The target is a DUF5655 domain-containing protein from a Flavobacteriales bacterium: MALVDDWPDVRWEFASGSFMAKVPTTFLRVRPRSRDVQVTFMLDRVVDEFPVTEHIQQSARRVAHAVHVDDPAQVDGQLLNWLREAHALCRR

The starting antibody Fv, with VH and VL each numbered sequentially: VH: EVQLVESGGGLVQPGGSLRLSCAASGFTFSNGIYHWVRQAPGKGLEWVARINAGTGVIRYADSVKGRFTISADTSKNTAYLQMNSLRAEDTAVYYCARGPAILAFLFPILSYWGQGTLVTVSS VL: DIQMTQSPSSLSASVGDRVTITCRASQDINYGGINFLAWYQQKPGKAPKLLIYWASRLQSGVPSRFSGSGSGTDFTLTISSLQPEDFATYYCQQSYSYPWTFGQGTKVEIK

Co-folded model of the target and the binder:
């Protein structure tokens, strides 16, 4: 299985219908759903702009953000930049 | 508008070399995984190689390992396939294709394709 | 390597017919509830076009008459009402492991 080719220091776990990426804390969760894929990522700031549909303050320095992907092309561009930021944040 | 354009195909003798290019436009180049997929005349599709333009991670099919080298130049938004020690069985249309580099394990798909470039290896 | 075997190799059908194409993987290509199976359409002289990914998810812009089903090792592409523009060769492809492999193709001809 060619998992985590793109981020060699990331550990993927699958549990309860979700894939979770860890470094060692979870920075990214992916939940496949019937019509889309829910992508949740951790930042230390609030992003309140399209395509983010919701965010939840988890702690003083961690905000969970959700994007719903129904076209693989949506995994490109701005979402990629946010996921890179989340990865960098949570490696510390 | 997004586009992949292959070039560099042609006629070459066995044992010869050829370099294919795949120019990408309308993408953030480093956010993609670029693949070469070939199709011999009248035959099906064969995956050849891929490179993650952001991380540099590379994979090859066994049939081309040691003879072909895939690379990417982000300053030119271009992926390359250097083909050495060419054989008659390498004769094919070579397609460049692109998939997302993030979440690649979930979206290992070829959403975008170029129109292909023909490589003919014969005496 | 994972071998992908399609059936039939070719078929001929009338406009409006329901067409099914099968694809078998030489090993299970499911991980985490996802089947790493895609279907492509290729018309003569053109590059392949992605139709379906994850065995059953329709790519954006693909007509709803196309559908995919199956799990594990056995997969099916269905065209519910064949149209003249559906004349093409169809390929299944696994992306579970490298090297990625395609089925040998199924050529669909319209009377």
């Amino acid at each position: 299985m060619a998992l985590v080719d793109d981020w060699p220091d990331v550990r993927w776990e699958f549990a309860s219908g979700s894939f979770m990426a860890k470094v060692p804390t979870t920075f990214l969760r992916v939940r496949p759903r019937s019509r889309d894929v829910q992508v949740t990522f951790m930042l230390d700031r609030v992003v309140d702009e399209f395509p983010v549909t919701e965010h939840i303050q988890q702690s003083a320095r961690r905000v969970a953000h959700a994007v719903h992907v129904d076209d693989p092309a949506q995994v490109d561009g701005q979402l990629l930049n946010w996921l890179r930021e989340a990865h960098a944040l949570c490696r510390r | 508008e997004v586009q992949l354009v292959e070039s560099g195909g042609g006629l070459v003798q066995p044992g010869g070399s050829l370099r294919l290019s795949c120019a990408a436009s309308g993408f953030t180049f480093s956010n993609g995984i670029y693949h070469w997929v070939r199709q011999a005349p009248g035959k099906g599709l064969e995956w050849v190689a891929r490179i993650n333009a952001g991380t540099g991670v590379i994979r090859y099919a066994d049939s081309v390992k040691g003879r072909f080298t895939i690379s990417a130049d982000t300053s030119k938004n271009t992926a390359y396939l250097q083909m050495n020690s060419l054989r008659a069985e390498d004769t094919a249309v070579y397609y460049c294709a692109r998939g997302p580099a993030i979440l690649a394990f979930l979206f290992p798909i070829l959403s975008y394709w170029g129109q292909g470039t023909l490589v003919t290896v014969s005496s | 390597d994972i071998q992908m075997t399609q059936s039939p190799s070719s078929l001929s059908a009338s406009v409006g017919d329901r067409v099914t194409i099968t694809c078998r993987a030489s090993q299970d290509i499911n991980y985490g509830g996802i089947n790493f199976l895609a279907w492509y359409q290729q018309k003569p002289g053109k590059a392949p076009k992605l139709l379906i990914y994850w065995a059953s998810r329709l790519q954006s812009g693909v007509p709803s008459r196309f559908s995919g089903s199956g799990s594990g090792t056995d997969f099916t592409l269905t065209i519910s009402s064949l149209q003249p523009e559906d004349f093409a060769t169809y390929y299944c492809q696994q992306s579970y492991s490298y090297p990625w492999t395609f089925g040998q193709g199924t050529k669909v001809e319209i009377k």

All structures and outcomes here are computed predictions, and none is a measurement.

What happens when VL takes Tyr31Gly, Arg57Gly and Tyr96Asp together? The variant ranks far worse than the starting design, which remains the incumbent. VL Tyr31 originally lies against target Met1, Leu3 and Phe19, VL Tyr96 also meets Met1, and VL Arg57 hydrogen-bonds to the backbone of target Arg33. The variant cannot be placed reliably on the target. Stripping away aromatic packing and a hydrogen bond is a likely cause, though the swaps cannot be judged separately.

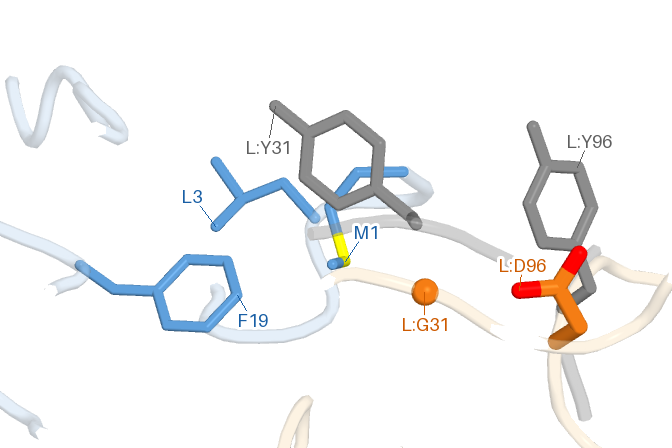
VL Tyr31Gly and Tyr96Asp, with old side chains in gray, new ones in orange, and target Met1, Leu3 and Phe19 in blue. Each close-up shows one of several predicted models, with close polar atoms joined by dashes; the description keeps to bonds found in a majority of the models.

How does VH Ile102Leu fare alongside VL Gly32Leu and Arg57Gly? It ranks far worse. In the incumbent, VH Ile102 sits among target Trp7, Val75, Leu80 and Leu83, while VL Gly32 grazes target Phe14 and Phe19. No trustworthy arrangement emerges for the variant. Leucine's different branching at VH 102, added bulk at VL 32 or loss of the arginine's hydrogen bond could each be responsible.

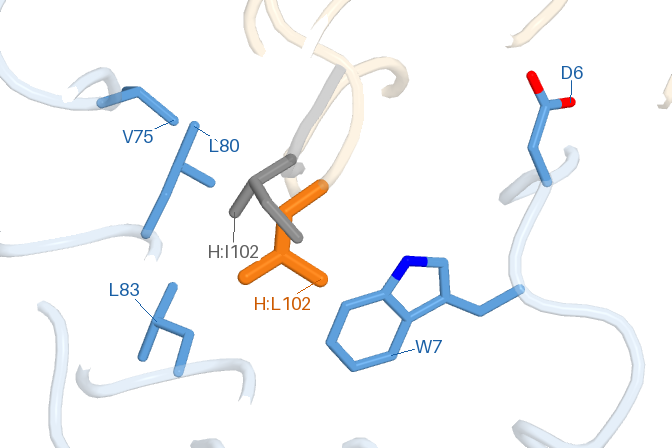
VH Ile102Leu among target Asp6, Trp7, Val75, Leu80 and Leu83.

And if VL Gly32Leu comes with VL Ile34Leu and VH Arg98Gly? Again the ranking is far worse. Glycine cannot make the salt bridge from VH Arg98 to target Asp76, and leucine reshapes the side chain at VL 34, which rests against target Phe19 and Pro32. These are only suspects, as is the bulk at VL 32, because the new complex is too uncertain to read.

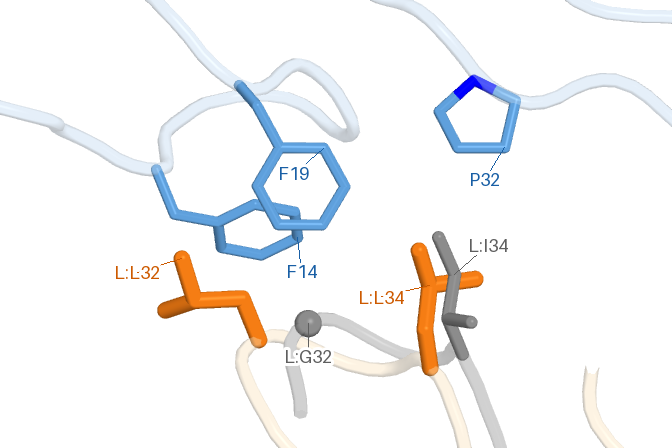
VL Gly32Leu and Ile34Leu beside target Phe14, Phe19 and Pro32.

What does VH Ile109Leu do alone? The design ranks about the same, and the incumbent stays. Both isomers lie against target Pro72, offering its ring a similar hydrocarbon surface.

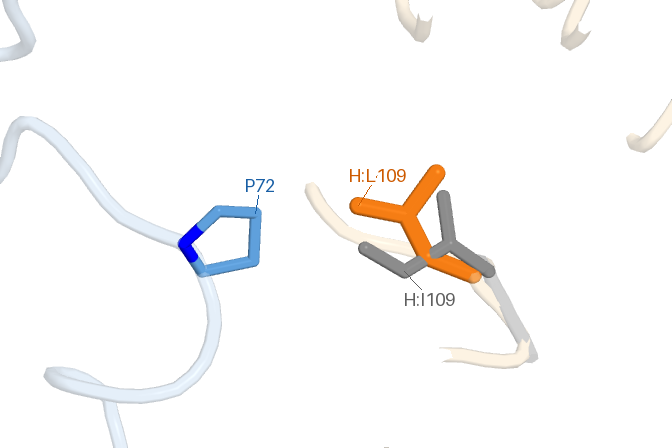
VH Ile109Leu next to target Pro72.

Where do VH Ile33Pro, VH Leu106Tyr and VL Gly32Thr leave the design? They leave it ranking far worse. VH Leu106 starts against target Phe19 and Val30, whereas VH Ile33 only brushes target Asp6 and VL Gly32 skims target Phe14 and Phe19. The variant has no dependable placement. Tyrosine may be too large or polar for that hydrophobic patch, or proline and threonine may distort their loops.

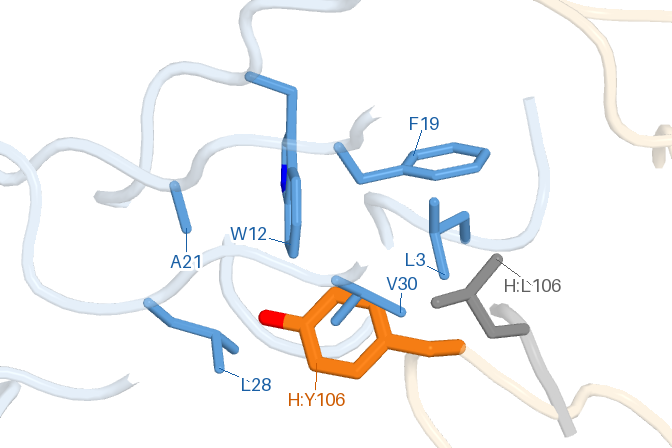
VH Leu106Tyr with target Leu3, Trp12, Phe19, Ala21, Leu28 and Val30.

What about VH Ile33Val paired with VH Ala101Ser? The ranking hardly moves, so neither is kept. Valine retains the faint contact with target Asp6, and serine just reaches target Trp7, where alanine has no consistent partner. VH Ile102 loses its packing against target Val75, a rearrangement the interface appears to tolerate.

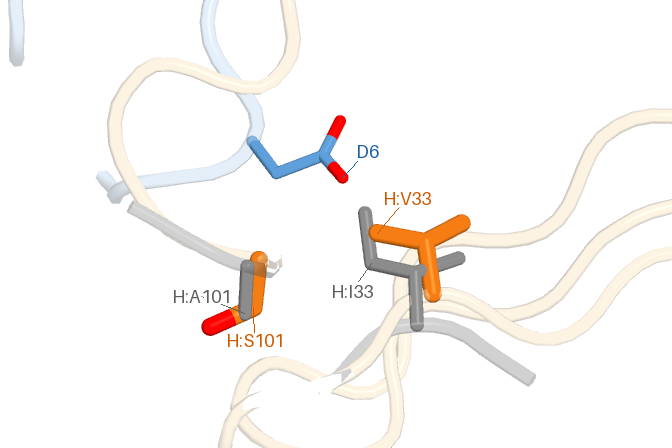
VH Ala101Ser and Ile33Val, shown with target Asp6.

How does the design respond to VH Ser111Gln? It ranks level with the incumbent, which stays. Serine makes no lasting contact, and the longer glutamine just reaches target Asp71, Pro72 and Ala73. Meanwhile VH Pro100 loses its contact with target Val75, so a small gain and a small loss may cancel.

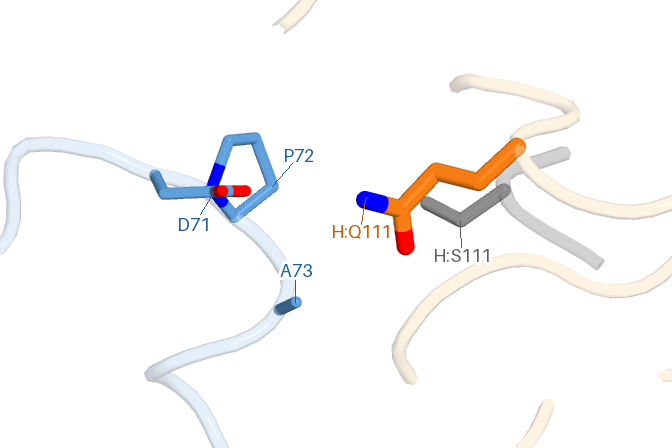
VH Ser111Gln near target Asp71, Pro72 and Ala73.

What if VH Ser111Gln is joined by VH Gly54Asp and VL Phe36Trp? This variant ranks better and becomes the incumbent. Where glycine has no stable partner, VH Asp54 forms a salt bridge with target Arg84, on a helix. VH Gln111 now settles against target Pro72, and VL 36 trades packing with target Met1 for a light touch on Phe19. The new charge pair is an appealing explanation, but the credit belongs to the swaps as a group.

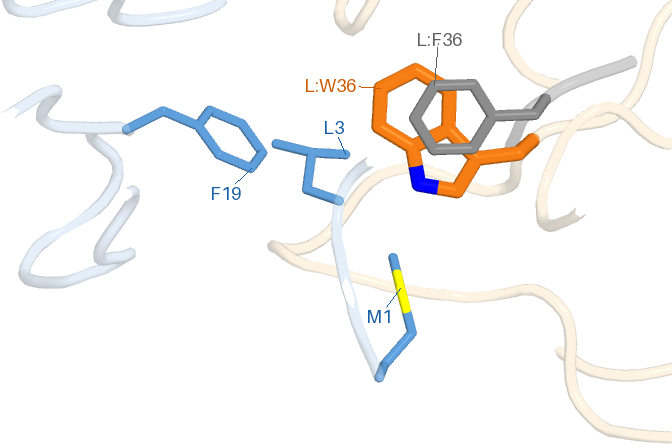
VL Phe36Trp with target Met1, Leu3 and Phe19.

What comes of adding VL Gly32Glu and Tyr53Phe? The pair ranks worse and is dropped. Glutamate presses against target Phe14 and Phe19, which glycine only grazes, while the framework residue VL 53 keeps its contact with target Pro72. Putting a charge against aromatic rings plausibly costs more in lost hydration than it returns in packing, although the missing tyrosine hydroxyl may also matter.

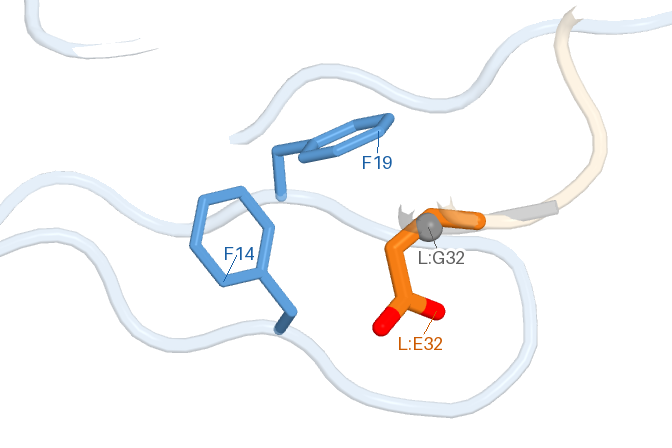
VL Gly32Glu beside target Phe14 and Phe19.

Where does VL Tyr96Trp land by itself? It ranks about even and is not carried forward. The larger ring keeps target Met1 and adds Leu3, and VL Tyr31 picks up target Phe14. The contacts do not explain why this extra packing brings no clear gain.

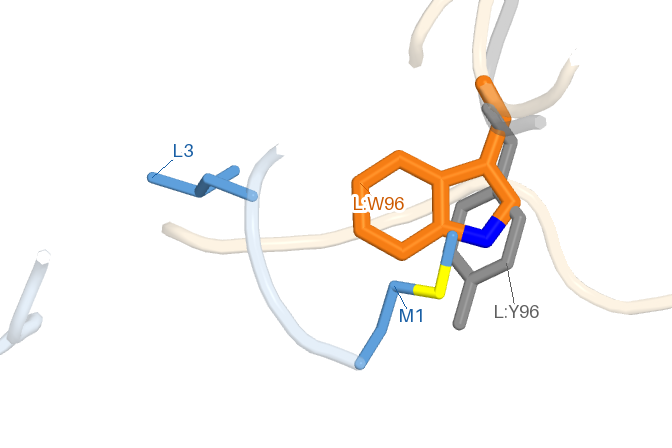
VL Tyr96Trp with target Met1 and Leu3.

What follows from VH Asp54Asn, VH Gln111Tyr and VL Trp36Tyr? The ranking is essentially unchanged, and the incumbent holds. Neutral asparagine reduces the salt bridge with target Arg84 to a glancing contact. VH 111 shifts from target Pro72 to Ala73, and VL 36 from target Phe19 to Ala2. Elsewhere, VH Leu103 gains target Val75 and VL Gln59 hydrogen-bonds to target Asp71. These gains may compensate, and in this combination the salt bridge appears dispensable.

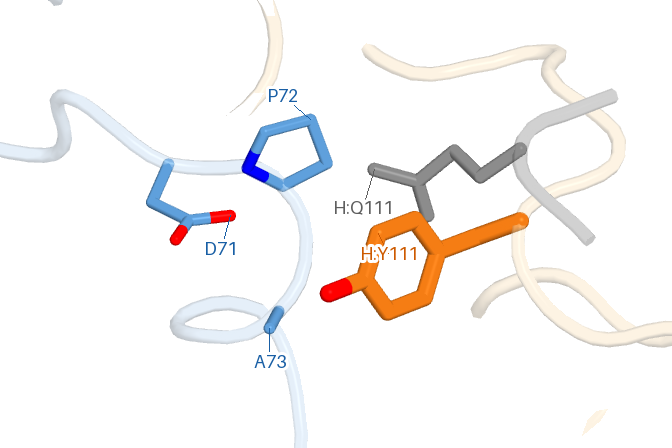
VH Gln111Tyr near target Asp71, Pro72 and Ala73.

How do VH Asp54Gly and Ile109Asp compare with the incumbent? Together they rank worse, and neither stays. The bridge to target Arg84 disappears, and aspartate at VH 109 scarcely reaches target Pro72. VL Ile34 also loses target Phe19, though VH Leu103 gains target Val75 and VL Arg57 bonds to the backbone of target Ser34. A carboxylate probably suits the proline ring poorly, but its effect is entangled with the lost bridge.

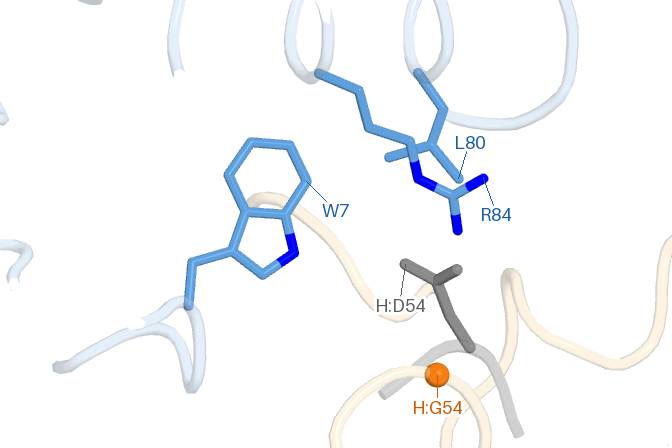
VH Asp54Gly with target Trp7, Leu80 and Arg84.

What is the effect of VL Tyr31Arg with VL Arg57Ser? The result ranks far worse. Of the tyrosine's partners, target Met1, Leu3 and Phe19, arginine keeps only Leu3. Serine at VL 57 gives up both the backbone hydrogen bond to target Arg33 and packing against Arg35. New contacts elsewhere, to target Leu3, Val30 and Val75, do not rescue it. Every variant replacing VL Tyr31 or Arg57 falls steeply, suggesting that one or both matter, though neither is changed alone.

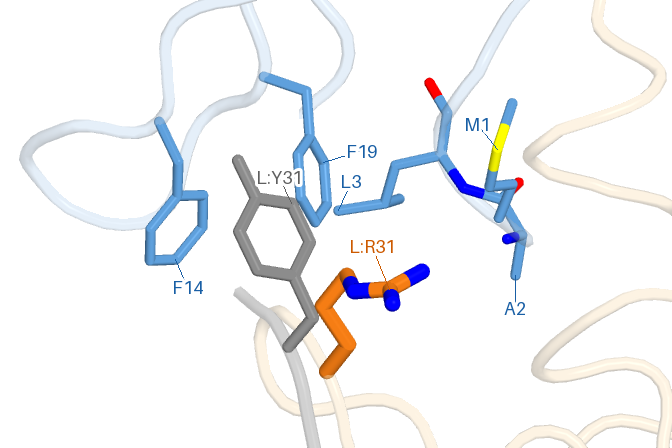
VL Tyr31Arg among target Met1, Ala2, Leu3, Phe14 and Phe19.

What do VH Thr55His, VL Ile34Trp and VL Tyr53Phe do together? They rank worse, leaving the incumbent in place. Histidine keeps target Asp6 and adds packing and a hydrogen bond with Trp7. VL Trp34 retains target Pro32 but exchanges Phe19 for Val37, and VL Phe53 stays on target Pro72. VH Leu103 and Phe105 gain hydrophobic contacts, yet VL Arg57 loses its bond to target Arg33. The losses may outweigh the additions, and the missing hydroxyl at VL 53 is again a suspect.

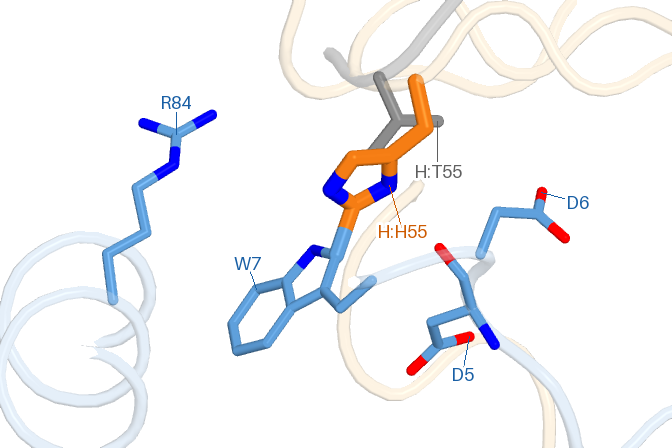
VH Thr55His with target Asp5, Asp6, Trp7 and Arg84.

How does VH Ile109Leu fare on the present incumbent? This time it ranks better and is kept. Leucine covers target Pro72 as isoleucine does, while VH Asn31 gains a hydrogen bond to target Asp76 and VH Leu103 meets target Val75. Since the same swap is neutral in the starting design, its value seems to depend on the swaps adopted since, perhaps VH Gln111, which shares Pro72.

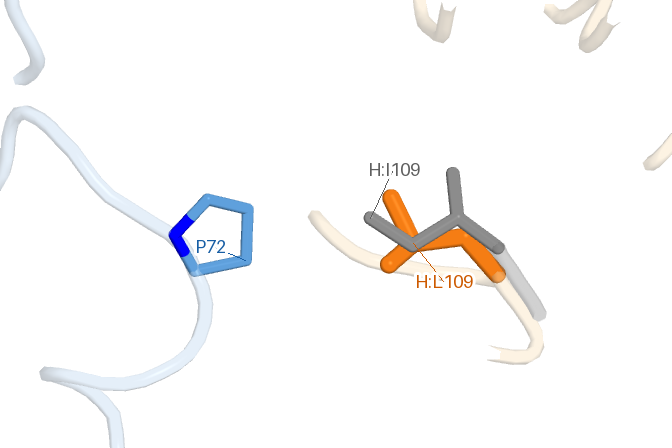
VH Ile109Leu beside target Pro72.

What happens when VL Tyr96Trp comes with VL Asn30Ser? The combination ranks better and takes over as incumbent. Tyrosine contacts target Met1 and hydrogen-bonds to its backbone, whereas tryptophan gives up that bond and spans Met1 and Leu3. Neither residue at VL 30 holds a contact with the target. Tryptophan alone makes little difference on an earlier incumbent, so the gain may involve an indirect effect of serine or the presence of VH Leu109.

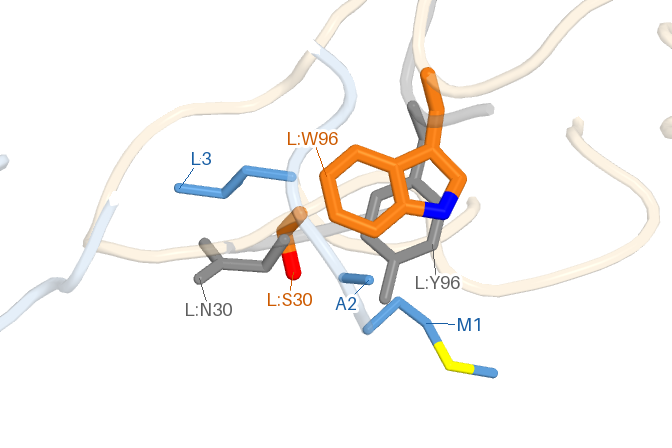
VL Tyr96Trp and Asn30Ser with target Met1, Ala2 and Leu3.

And what does VH Phe107Tyr change? The variant ranks about the same, so phenylalanine stays. Tyrosine keeps target Pro72 and Val75 but loses Val37, and VL Arg57 loses a hydrogen bond to the backbone of target Asp36. The added hydroxyl seems tolerated without offering any advantage.

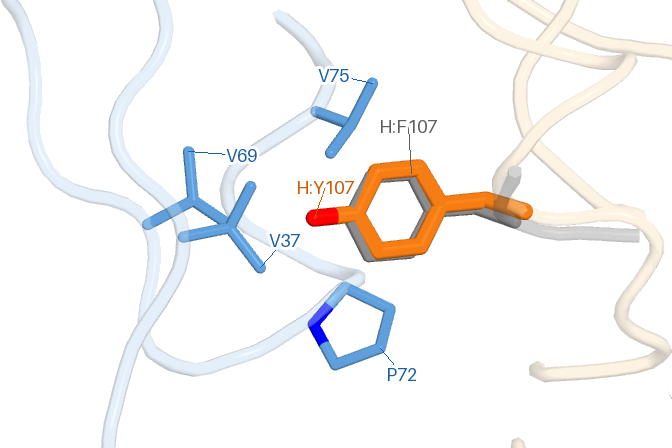
VH Phe107Tyr among target Val37, Val69, Pro72 and Val75.

The best design overall carries VH Gly54Asp, Ile109Leu and Ser111Gln with VL Asn30Ser, Phe36Trp and Tyr96Trp. It ranks far better than the start, and its interface is predicted with confidence: VH: EVQLVESGGGLVQPGGSLRLSCAASGFTFSNGIYHWVRQAPGKGLEWVARINADTGVIRYADSVKGRFTISADTSKNTAYLQMNSLRAEDTAVYYCARGPAILAFLFPLLQYWGQGTLVTVSS VL: DIQMTQSPSSLSASVGDRVTITCRASQDISYGGINWLAWYQQKPGKAPKLLIYWASRLQSGVPSRFSGSGSGTDFTLTISSLQPEDFATYYCQQSWSYPWTFGQGTKVEIK

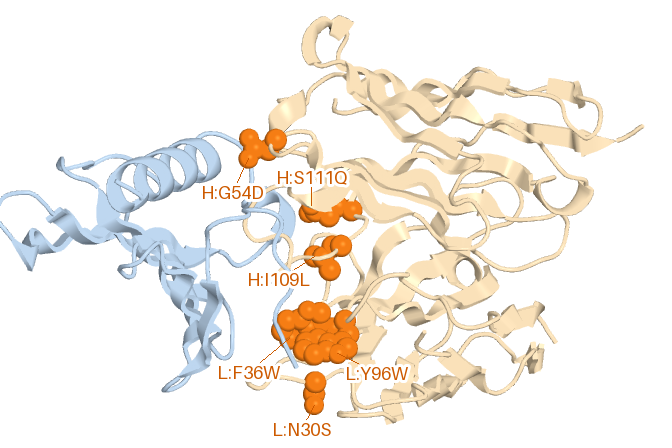
The final complex, with the target in pale blue, the binder in pale orange and side chains that differ from the start as orange spheres.

So what does this target want from a binder? The predictions favor a hydrophobic CDR-H3 at the center. VH Ile102, Leu103, Phe105, Leu106 and Phe107 cover a surface that includes target Trp7, Trp12, Phe19, Val30, Val75 and Leu83. Target Pro72 is best served by leucine at VH 109, in a design that also has VH Gln111 and VL Tyr53. The patch around target Met1, Leu3 and Phe19 takes aromatic or aliphatic side chains, here VL Tyr31, Ile34, Trp36 and Trp96.

Around that core, the favored design supplies complementary polar groups: VH Arg98 and Asn31 for target Asp76, VH Arg50 and Asn52 for target Asp6, and VL Arg57 for the target backbone at Arg33 and Asp36. VH Asp54 pairs with target Arg84, although asparagine is tolerated in one combination.

The predictions disfavor variants that remove VL Tyr31, VL Arg57 or VH Arg98, enlarge VL Gly32, put a charge at VH 109, or alter VH Ile102, VH Leu106, VL Ile34 or VL Tyr53. Each of these warnings rests on combined swaps. Extra contacts alone do not ensure better predicted binding, and a swap that is neutral in one design can be worth testing again once its neighbors change.